# Side-Chain Recognition Between a Minibinder and an SRPBCC Family Protein

The target is an SRPBCC family protein with the sequence: MKYSLRPEPIEFVQTAPKRRAWSADLAASPKQVFAALTDDPDTWKHWFPNFKGGGWLSEAPEGGHGVGARREVRLVKPVVFHETVMAYEEPTRWAYRIDGLTVPMCHALIEEWLIEPRGTGSRVTWTFAADPMPMIAFTLRFMPWAMSSTFRRAMKNLDRRLAPISA

The starting minibinder is: SEEELRKNVEPLKEFMRIFLQEAVDDPDNDPAFVYFILPIPDGFPKLKPGIELTREERQAQADAFLEAWNAYLDEPLEERLSQ

Predicted structure:
Amino acid sequence: MKYSLRPEPIEFVQTAPKRRAWSADLAASPKQVFAALTDDPDTWKHWFPNFKGGGWLSEAPEGGHGVGARREVRLVKPVVFHETVMAYEEPTRWAYRIDGLTVPMCHALIEEWLIEPRGTGSRVTWTFAADPMPMIAFTLRFMPWAMSSTFRRAMKNLDRRLAPISA
Amino acid sequence: SEEELRKNVEPLKEFMRIFLQEAVDDPDNDPAFVYFILPIPDGFPKLKPGIELTREERQAQADAFLEAWNAYLDEPLEERLSQ
């Protein structure tokens, strides 16, 4: 990895100097959503804009892909992330810390996904908790509209993918 | 650090050039995704989804955004930090 990030504990989700969160309602159940988010990272290319693939780098110490598992996520070139799972609470919470990047954007970054029951469906909240590099202007006014648009597209695509197939 | 900021100018220019060209070449790539990756200063040209645009329109918005980005990174560091 070209850039290593500072490892922060999971509490950084609440304590980071910059935090942003987005929510959407999906028809899919919390179990369906959690399973899709925590699946093989390569599957995100089918529903998340600009995702090109990914894979698991290593399993958790106890085996499997819970806390401590590491993954590579490849977005549109040249963006690559190396991540460590930090919370795995099926079906309500999944979080990972970014440990390495190919782009010099942040000193530290943790992402969290919260999934709440909403009727027979789910409310999904995606949080970015970051200590961004100061050279790159980090303005909250531009981030909300751009991230909201991408997040809404991703959630719409995911929900469509998880919908029952009608004969 | 200020040292890290200065040495990242060329890598950040190269990153943006590649990223935006991928969005020109494949309209399914959303160039606005760069706002998830980098904090972009106020006043930059808007980036529309490529599926709404022709290739020529995608190239035009990429060129405009890249020009603004390169100009921003070429500003003296004191000016960039004061914005």

All structures and outcomes here are computed predictions, untested by experiment.

## 1. Phe19→Asp and Tyr35→Val

Phe19, in the binder's first helix, rests on the target's Val76, and Tyr35, in its second helix, on the target's Ala146. The variant shows a loss of predicted affinity, and the starting design remains the running best. No reliable bound arrangement emerges. Placing a carboxylate against valine is plausibly costly, though either edit could be responsible.

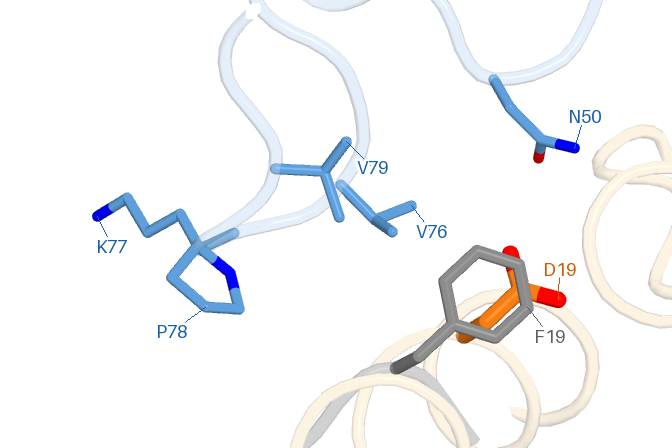
Phe19→Asp near the target's Val76, Pro78 and Val79, with the old side chain gray, the new one orange and target residues blue. Only one of the repeated predictions is pictured each time, with dashes for its possible hydrogen bonds; a bond that most other predictions lack is treated as absent in the text.

## 2. Ile18→Tyr and Glu22→Arg

In the first helix, Ile18 touches the target's Pro78 and Glu22 lies along its Lys77. Modelling suggests poorer binding, so the pair is dropped. The candidate's position on the target is uncertain. Arginine may be repelled by Lys77, but the bulkier tyrosine is not tested separately.

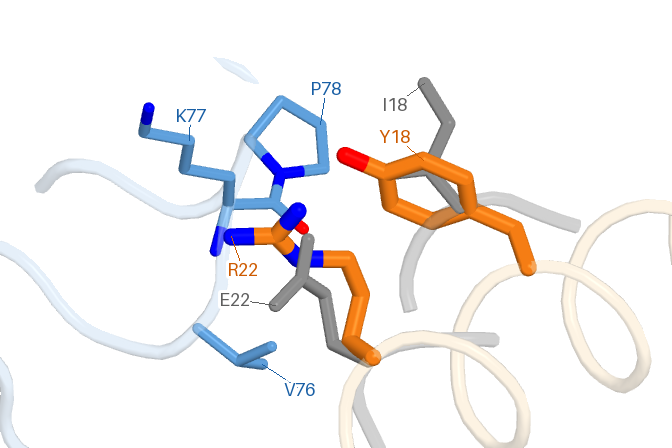
Ile18→Tyr and Glu22→Arg beside the target's Val76, Lys77 and Pro78.

## 3. Glu22→Asp and Pro39→Glu

Glu22 meets the target's Lys77, while Pro39, in the loop after the second helix, sits on the target's Ile136. Predicted association is on par with the running best, which stays. Asp22 preserves both the charge and the Lys77 contact. Glu39 touches the target's Ile136, Ala137 and Leu140, perhaps using its methylene groups in place of the proline ring.

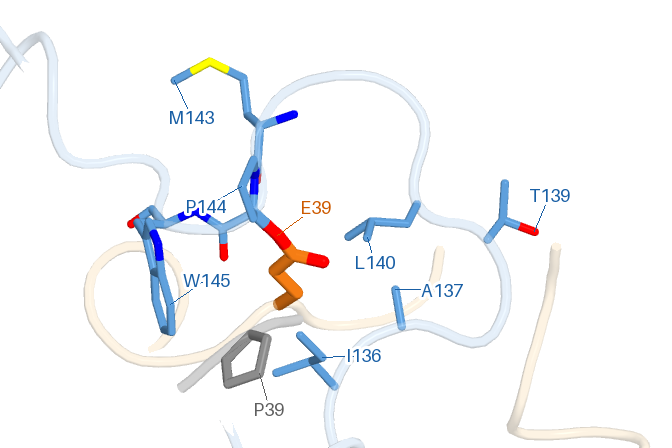
Pro39→Glu with the target's Ile136, Ala137 and Leu140.

## 4. Ile37→Arg and Leu38→His

Ile37 ends the second helix against the target's Val79 and Val103, and Leu38, in the following loop, also touches Val103. Predicted affinity decreases, and neither edit is kept. The model cannot place the candidate with confidence. Charged or polar groups probably shed water here without finding partners among the valines.

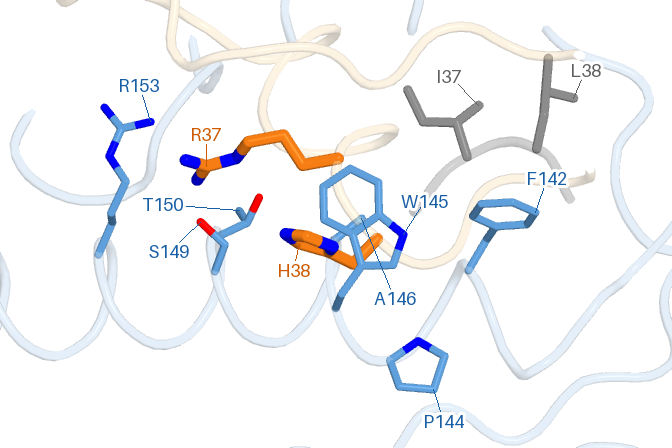
Ile37→Arg and Leu38→His, superimposed on the earlier design's pose, near the target's Pro144, Trp145 and Ala146.

## 5. Phe19→Leu and Phe33→Leu

Phe19 covers the target's Val76, and Phe33, in the second helix, fits against its Asn50, Leu75 and Thr150. This variant is expected to bind less strongly and is set aside. It yields no trustworthy complex. Since leucine is also hydrophobic, the size or flat face of a ring likely matters at one or both sites.

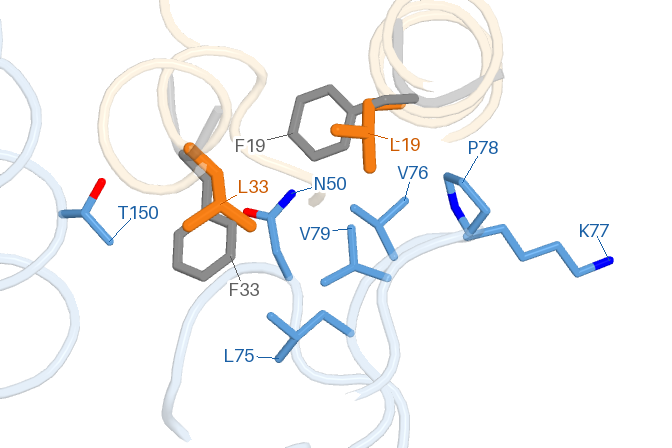
Phe19→Leu and Phe33→Leu, overlaid on the earlier design's pose, with the target's Asn50, Leu75, Val76 and Thr150.

## 6. Pro11→Asp and Val34→Ala

Pro11, in the first helix, only grazes the target's Lys2 and Tyr3; Val34, in the second, has no lasting target contact. The variant gains predicted affinity and becomes the running best.

Asp11 forms a salt bridge with Lys2, hydrogen-bonds to Tyr3 and lies against Tyr3 and the target's Pro104. Ala34 stays clear of the target, while the binder's Pro39 gains a backbone hydrogen bond to the target's Thr139 and contact with its Leu140. The new polar pairings and the removal of a helix-straining proline may both help, although a contribution from Ala34 cannot be excluded.

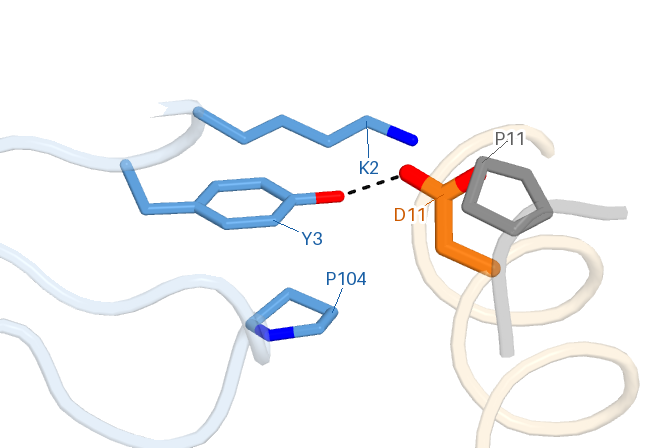
Pro11→Asp beside the target's Lys2, Tyr3 and Pro104.

## 7. Asp11→Lys and Phe15→Met

Asp11 pairs with the target's Lys2 and Tyr3. Phe15, a helical turn along, lies on the target's Pro78, Val79 and Val103 in the starting model. Modelling suggests essentially unchanged binding, and the running best stands.

Lys11 brings a like charge close to Lys2, and Met15 reaches the target's Tyr3, Pro78, Val103 and Pro104. The binder shifts, its Phe36 losing the target's Trp126 and gaining Leu140. Either repacking compensates or the lost salt bridge contributes little.

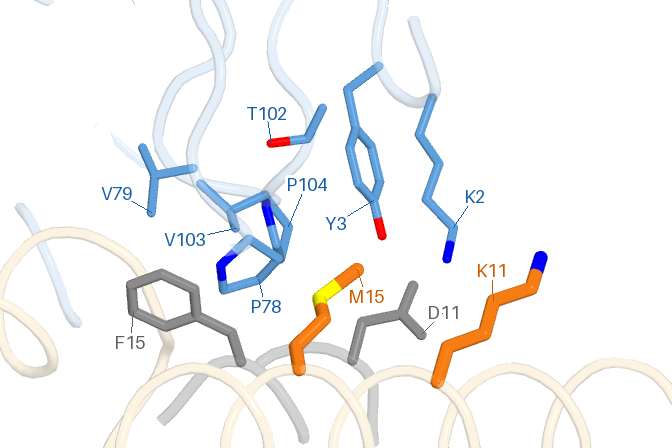
Asp11→Lys and Phe15→Met among the target's Lys2, Tyr3, Pro78, Val103 and Pro104.

## 8. Val9→Phe and Tyr35→Ile

Val9, in the first helix, contacts the target's Met135, while Tyr35 now just brushes its Ala146 and Met147. Association is predicted to be disfavored relative to the running best, so both edits are discarded. No dependable binding mode is found. Phenylalanine might crowd Met135, or β-branched isoleucine might fit the second helix poorly.

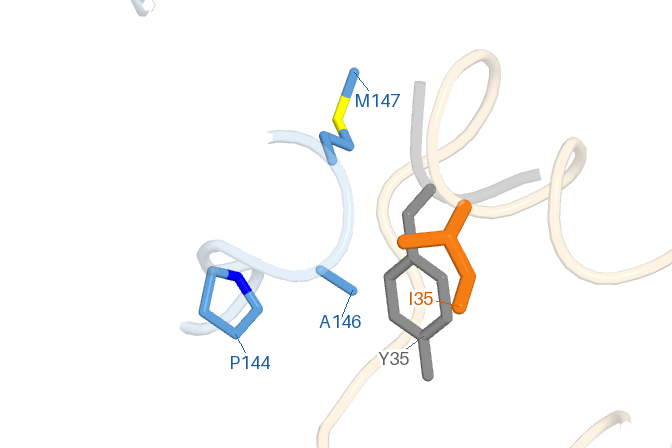
Tyr35→Ile near the target's Pro144, Ala146 and Met147.

## 9. Asp11→Phe and Tyr35→Arg

Asp11 engages the target's Lys2, Tyr3 and Pro104, and Tyr35 skims its Ala146 and Met147. Predicted affinity falls sharply, and the running best is retained. The bound geometry is unresolved. A rigid ring may fit position 11 less readily than aspartate or flexible lysine, and arginine brings charge toward a nonpolar patch.

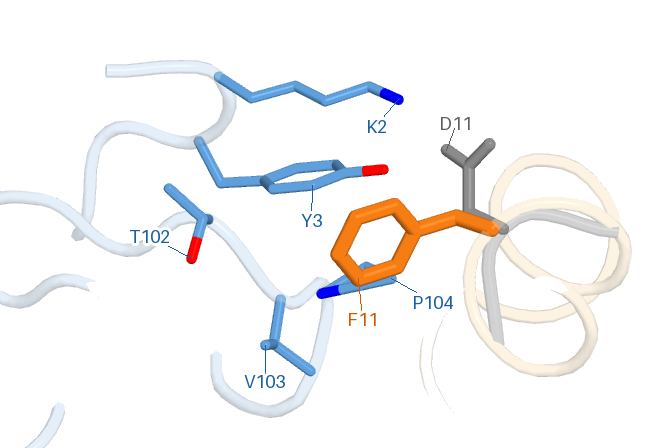
Asp11→Phe, superimposed on the earlier design's pose, with the target's Lys2, Tyr3 and Pro104.

## 10. Tyr35→Phe and Leu38→Thr

Both old residues make only glancing contacts, Tyr35 with the target's Ala146 and Met147, and Leu38 with its Val103, Met105 and Ile136. The variant is expected to bind more weakly and is not adopted. Its placement is unreliable. Phenylalanine removes only a hydroxyl, so a small polar threonine beside hydrophobic residues is the more natural suspect, though unproven.

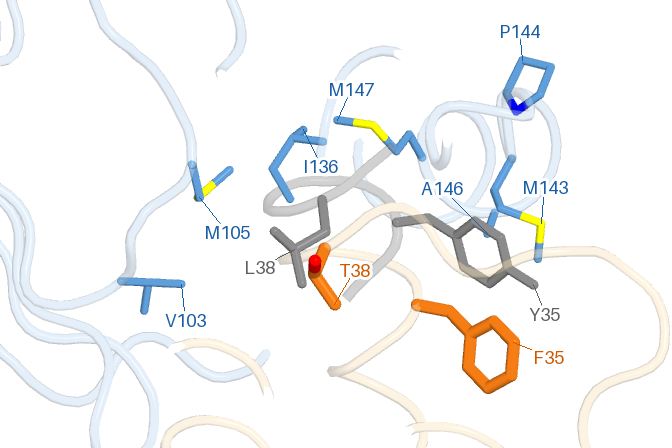
Tyr35→Phe and Leu38→Thr with the target's Val103, Met105, Ile136, Ala146 and Met147.

## 11. Tyr35→Arg and Leu38→Ser

The same two residues change, Tyr35 at the edge of the target's Ala146 and Leu38 at the edge of its Val103. The result is a predicted loss of affinity, leaving the running best in place. Again no convincing complex forms. Histidine, threonine and serine at position 38 have each accompanied a decline, suggesting a preference for nonpolar surface, but each came with another edit.

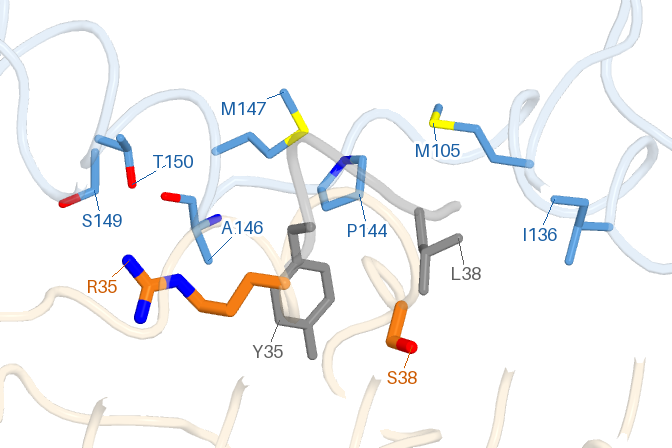
Tyr35→Arg and Leu38→Ser, overlaid on the earlier design's pose, near the target's Met105, Ile136, Ala146 and Met147.

## 12. Ile18→Glu and Leu38→Tyr

Ile18 leans on the target's Lys77 and Pro78, and Leu38 lightly touches its Val103, Met105 and Ile136. Modelling suggests much better binding, making this candidate the running best.

Tyr38 settles against those same hydrophobic residues and hydrogen-bonds to the backbone of the target's Pro104. Glu18 holds no steady contact. The binder shifts: its Glu14 and Asp26 form salt bridges with the target's Lys2 and Lys77, respectively, and its Phe15 gains Pro104, while Asp11 loses the hydrogen bond to Tyr3. The gain could reflect the tyrosine's fit, added negative charge near the lysines, or the repositioning itself.

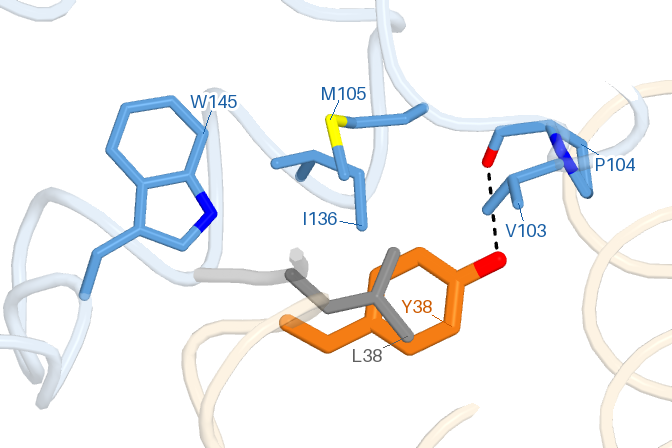
Leu38→Tyr with the target's Val103, Pro104, Met105 and Ile136.

## 13. Asp26→Pro and Phe36→Met

Asp26, in the loop after the first helix, pairs with the target's Lys77. Phe36, in the second helix, nestles among the target's Phe48, Trp126, Met147 and Thr150. Predicted association is strongly disfavored, and the edits are abandoned. The model gives no credible arrangement. Proline removes the charge and constrains the loop, while methionine gives up aromatic packing; either could be costly.

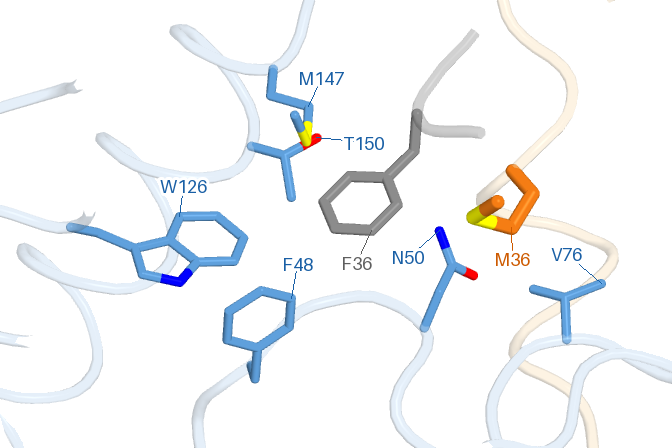
Phe36→Met, superimposed on the earlier design's pose, among the target's Phe48, Trp126, Met147 and Thr150.

## 14. Phe19→Tyr and Tyr38→Pro

Phe19 now spans the target's Val76, Pro78 and Val79, and Tyr38 engages its Val103, Met105, Ile136 and Pro104 backbone. Predicted affinity roughly matches the running best, which is kept.

Tyr19 retains the phenylalanine's partners, consistent with an aromatic preference. Pro38 touches the target's Ile136 and Thr139. The binder's Asn8 and Leu12 gain contacts with Pro104, while its Phe36 loses Met147 and Thr150. Tyr38's hydrogen bond thus appears replaceable.

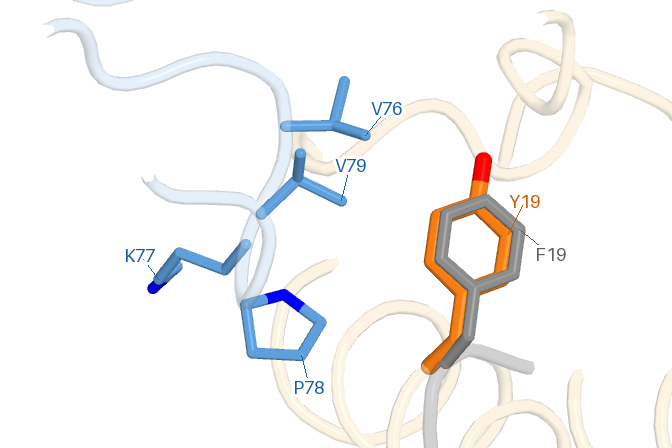
Phe19→Tyr against the target's Val76, Pro78 and Val79.

## 15. Asp11→Ile and Glu14→Ala

In the first helix, Asp11 now rests on the target's Pro104, and Glu14 holds the salt bridge to its Lys2. This variant is expected to bind less tightly and is not carried forward. Ile11 touches Pro104 and the target's Tyr3, Ala14 makes no persistent contact, and the binder's Glu18 takes over Lys2. That substitute bridge may not offset the loss of two acids near the lysine.

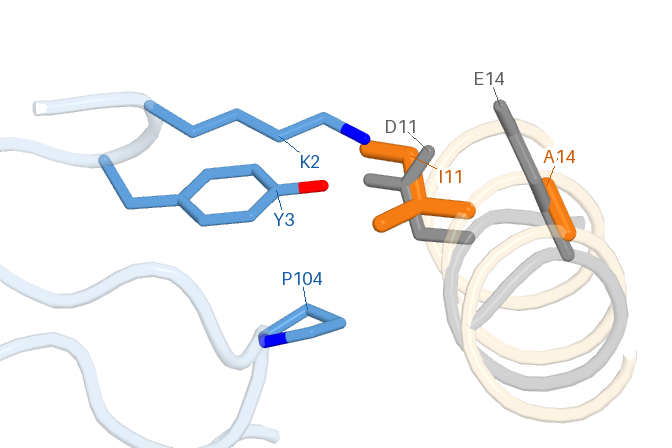
Asp11→Ile and Glu14→Ala beside the target's Lys2, Tyr3 and Pro104.

## 16. Glu4→Thr and Asp28→Asn

Glu4, early in the first helix, touches the target's Pro134, and the loop residue Asp28 hydrogen-bonds through the backbone to the target's Lys52. Predicted affinity is about level, so the running best continues. Thr4 loses the contact, Asn28 only grazes Lys52, and the binder's Pro39 slips off the target's Thr139. These contacts seem to contribute little.

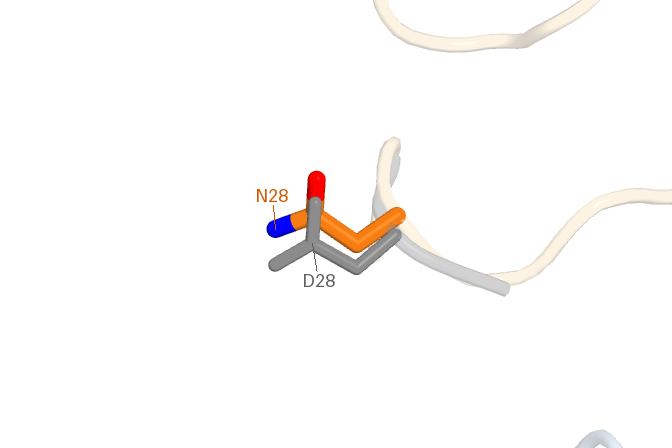
Asp28→Asn, with no target residue near enough to be drawn.

## 17. Tyr35→Asn and Tyr38→Leu

Tyr35 scarcely reaches the target's Ala146, whereas Tyr38 lies on its Val103, Met105 and Ile136 and bonds to its Pro104 backbone. Modelling suggests better binding, and the candidate becomes the running best.

Asn35 remains marginal, and the restored Leu38 touches Val103. The binder's Asn8 gains a hydrogen bond to the Pro104 backbone, its Leu12 regains Pro104, and its Ile37 reaches the target's Phe81. Smaller side chains may let these neighbors seat better. Tyr38 is evidently dispensable, but local contacts do not explain why asparagine accompanies a gain when other replacements at position 35 do not.

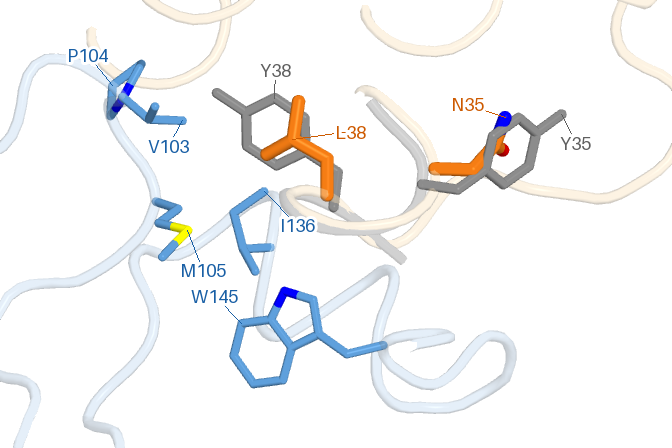
Tyr35→Asn and Tyr38→Leu, with the target's Val103, Pro104, Met105, Ile136 and Trp145.

## The resulting design

Candidate 17 is the best overall, with a confidently modelled interface and far better predicted binding than the start. It carries Pro11→Asp, Ile18→Glu, Val34→Ala and Tyr35→Asn, with position 38 back to leucine.

Its sequence is: SEEELRKNVEDLKEFMREFLQEAVDDPDNDPAFANFILPIPDGFPKLKPGIELTREERQAQADAFLEAWNAYLDEPLEERLSQ

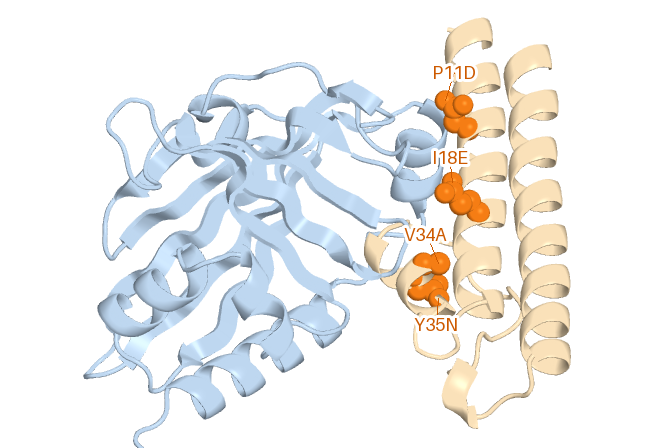
The whole final complex, with the target pale blue, the binder pale orange and side chains that differ from the start as orange spheres.

## What the target asks of a binder

The predictions favor a hydrophobic center flanked by acids, although paired edits make each preference an inference. On the binder, aromatic rings suit position 19, over the target's Val76, Pro78 and Val79; position 33, against its Leu75; and position 36, beside its Phe48 and Trp126. The binder's Phe15, for which methionine appears tolerable, and Ile37 cover the target's Val103. Position 38 accepts leucine, tyrosine or proline. The binder's Leu5, Val9, Leu12, Tyr72 and Leu73 gather around the target's Met135, though of these only Val9 is varied.

At the rim, the models favor acids at binder positions 11, 14 and 18, in the neighborhood of the target's Lys2, and at 22 and 26, beside its Lys77. Position 11 also tolerates lysine in one pairing, and position 35 appears in the best design as a small polar asparagine.

The predictions argue against charge at binder positions 19 and 37, histidine or small hydroxyl residues at 38, and giving up the rings at 19, 33 and 36. Also disfavored are bulky hydrophobic residues at 11, phenylalanine at 9, arginine at 22 or 35, β-branched residues at 35 and proline at 26.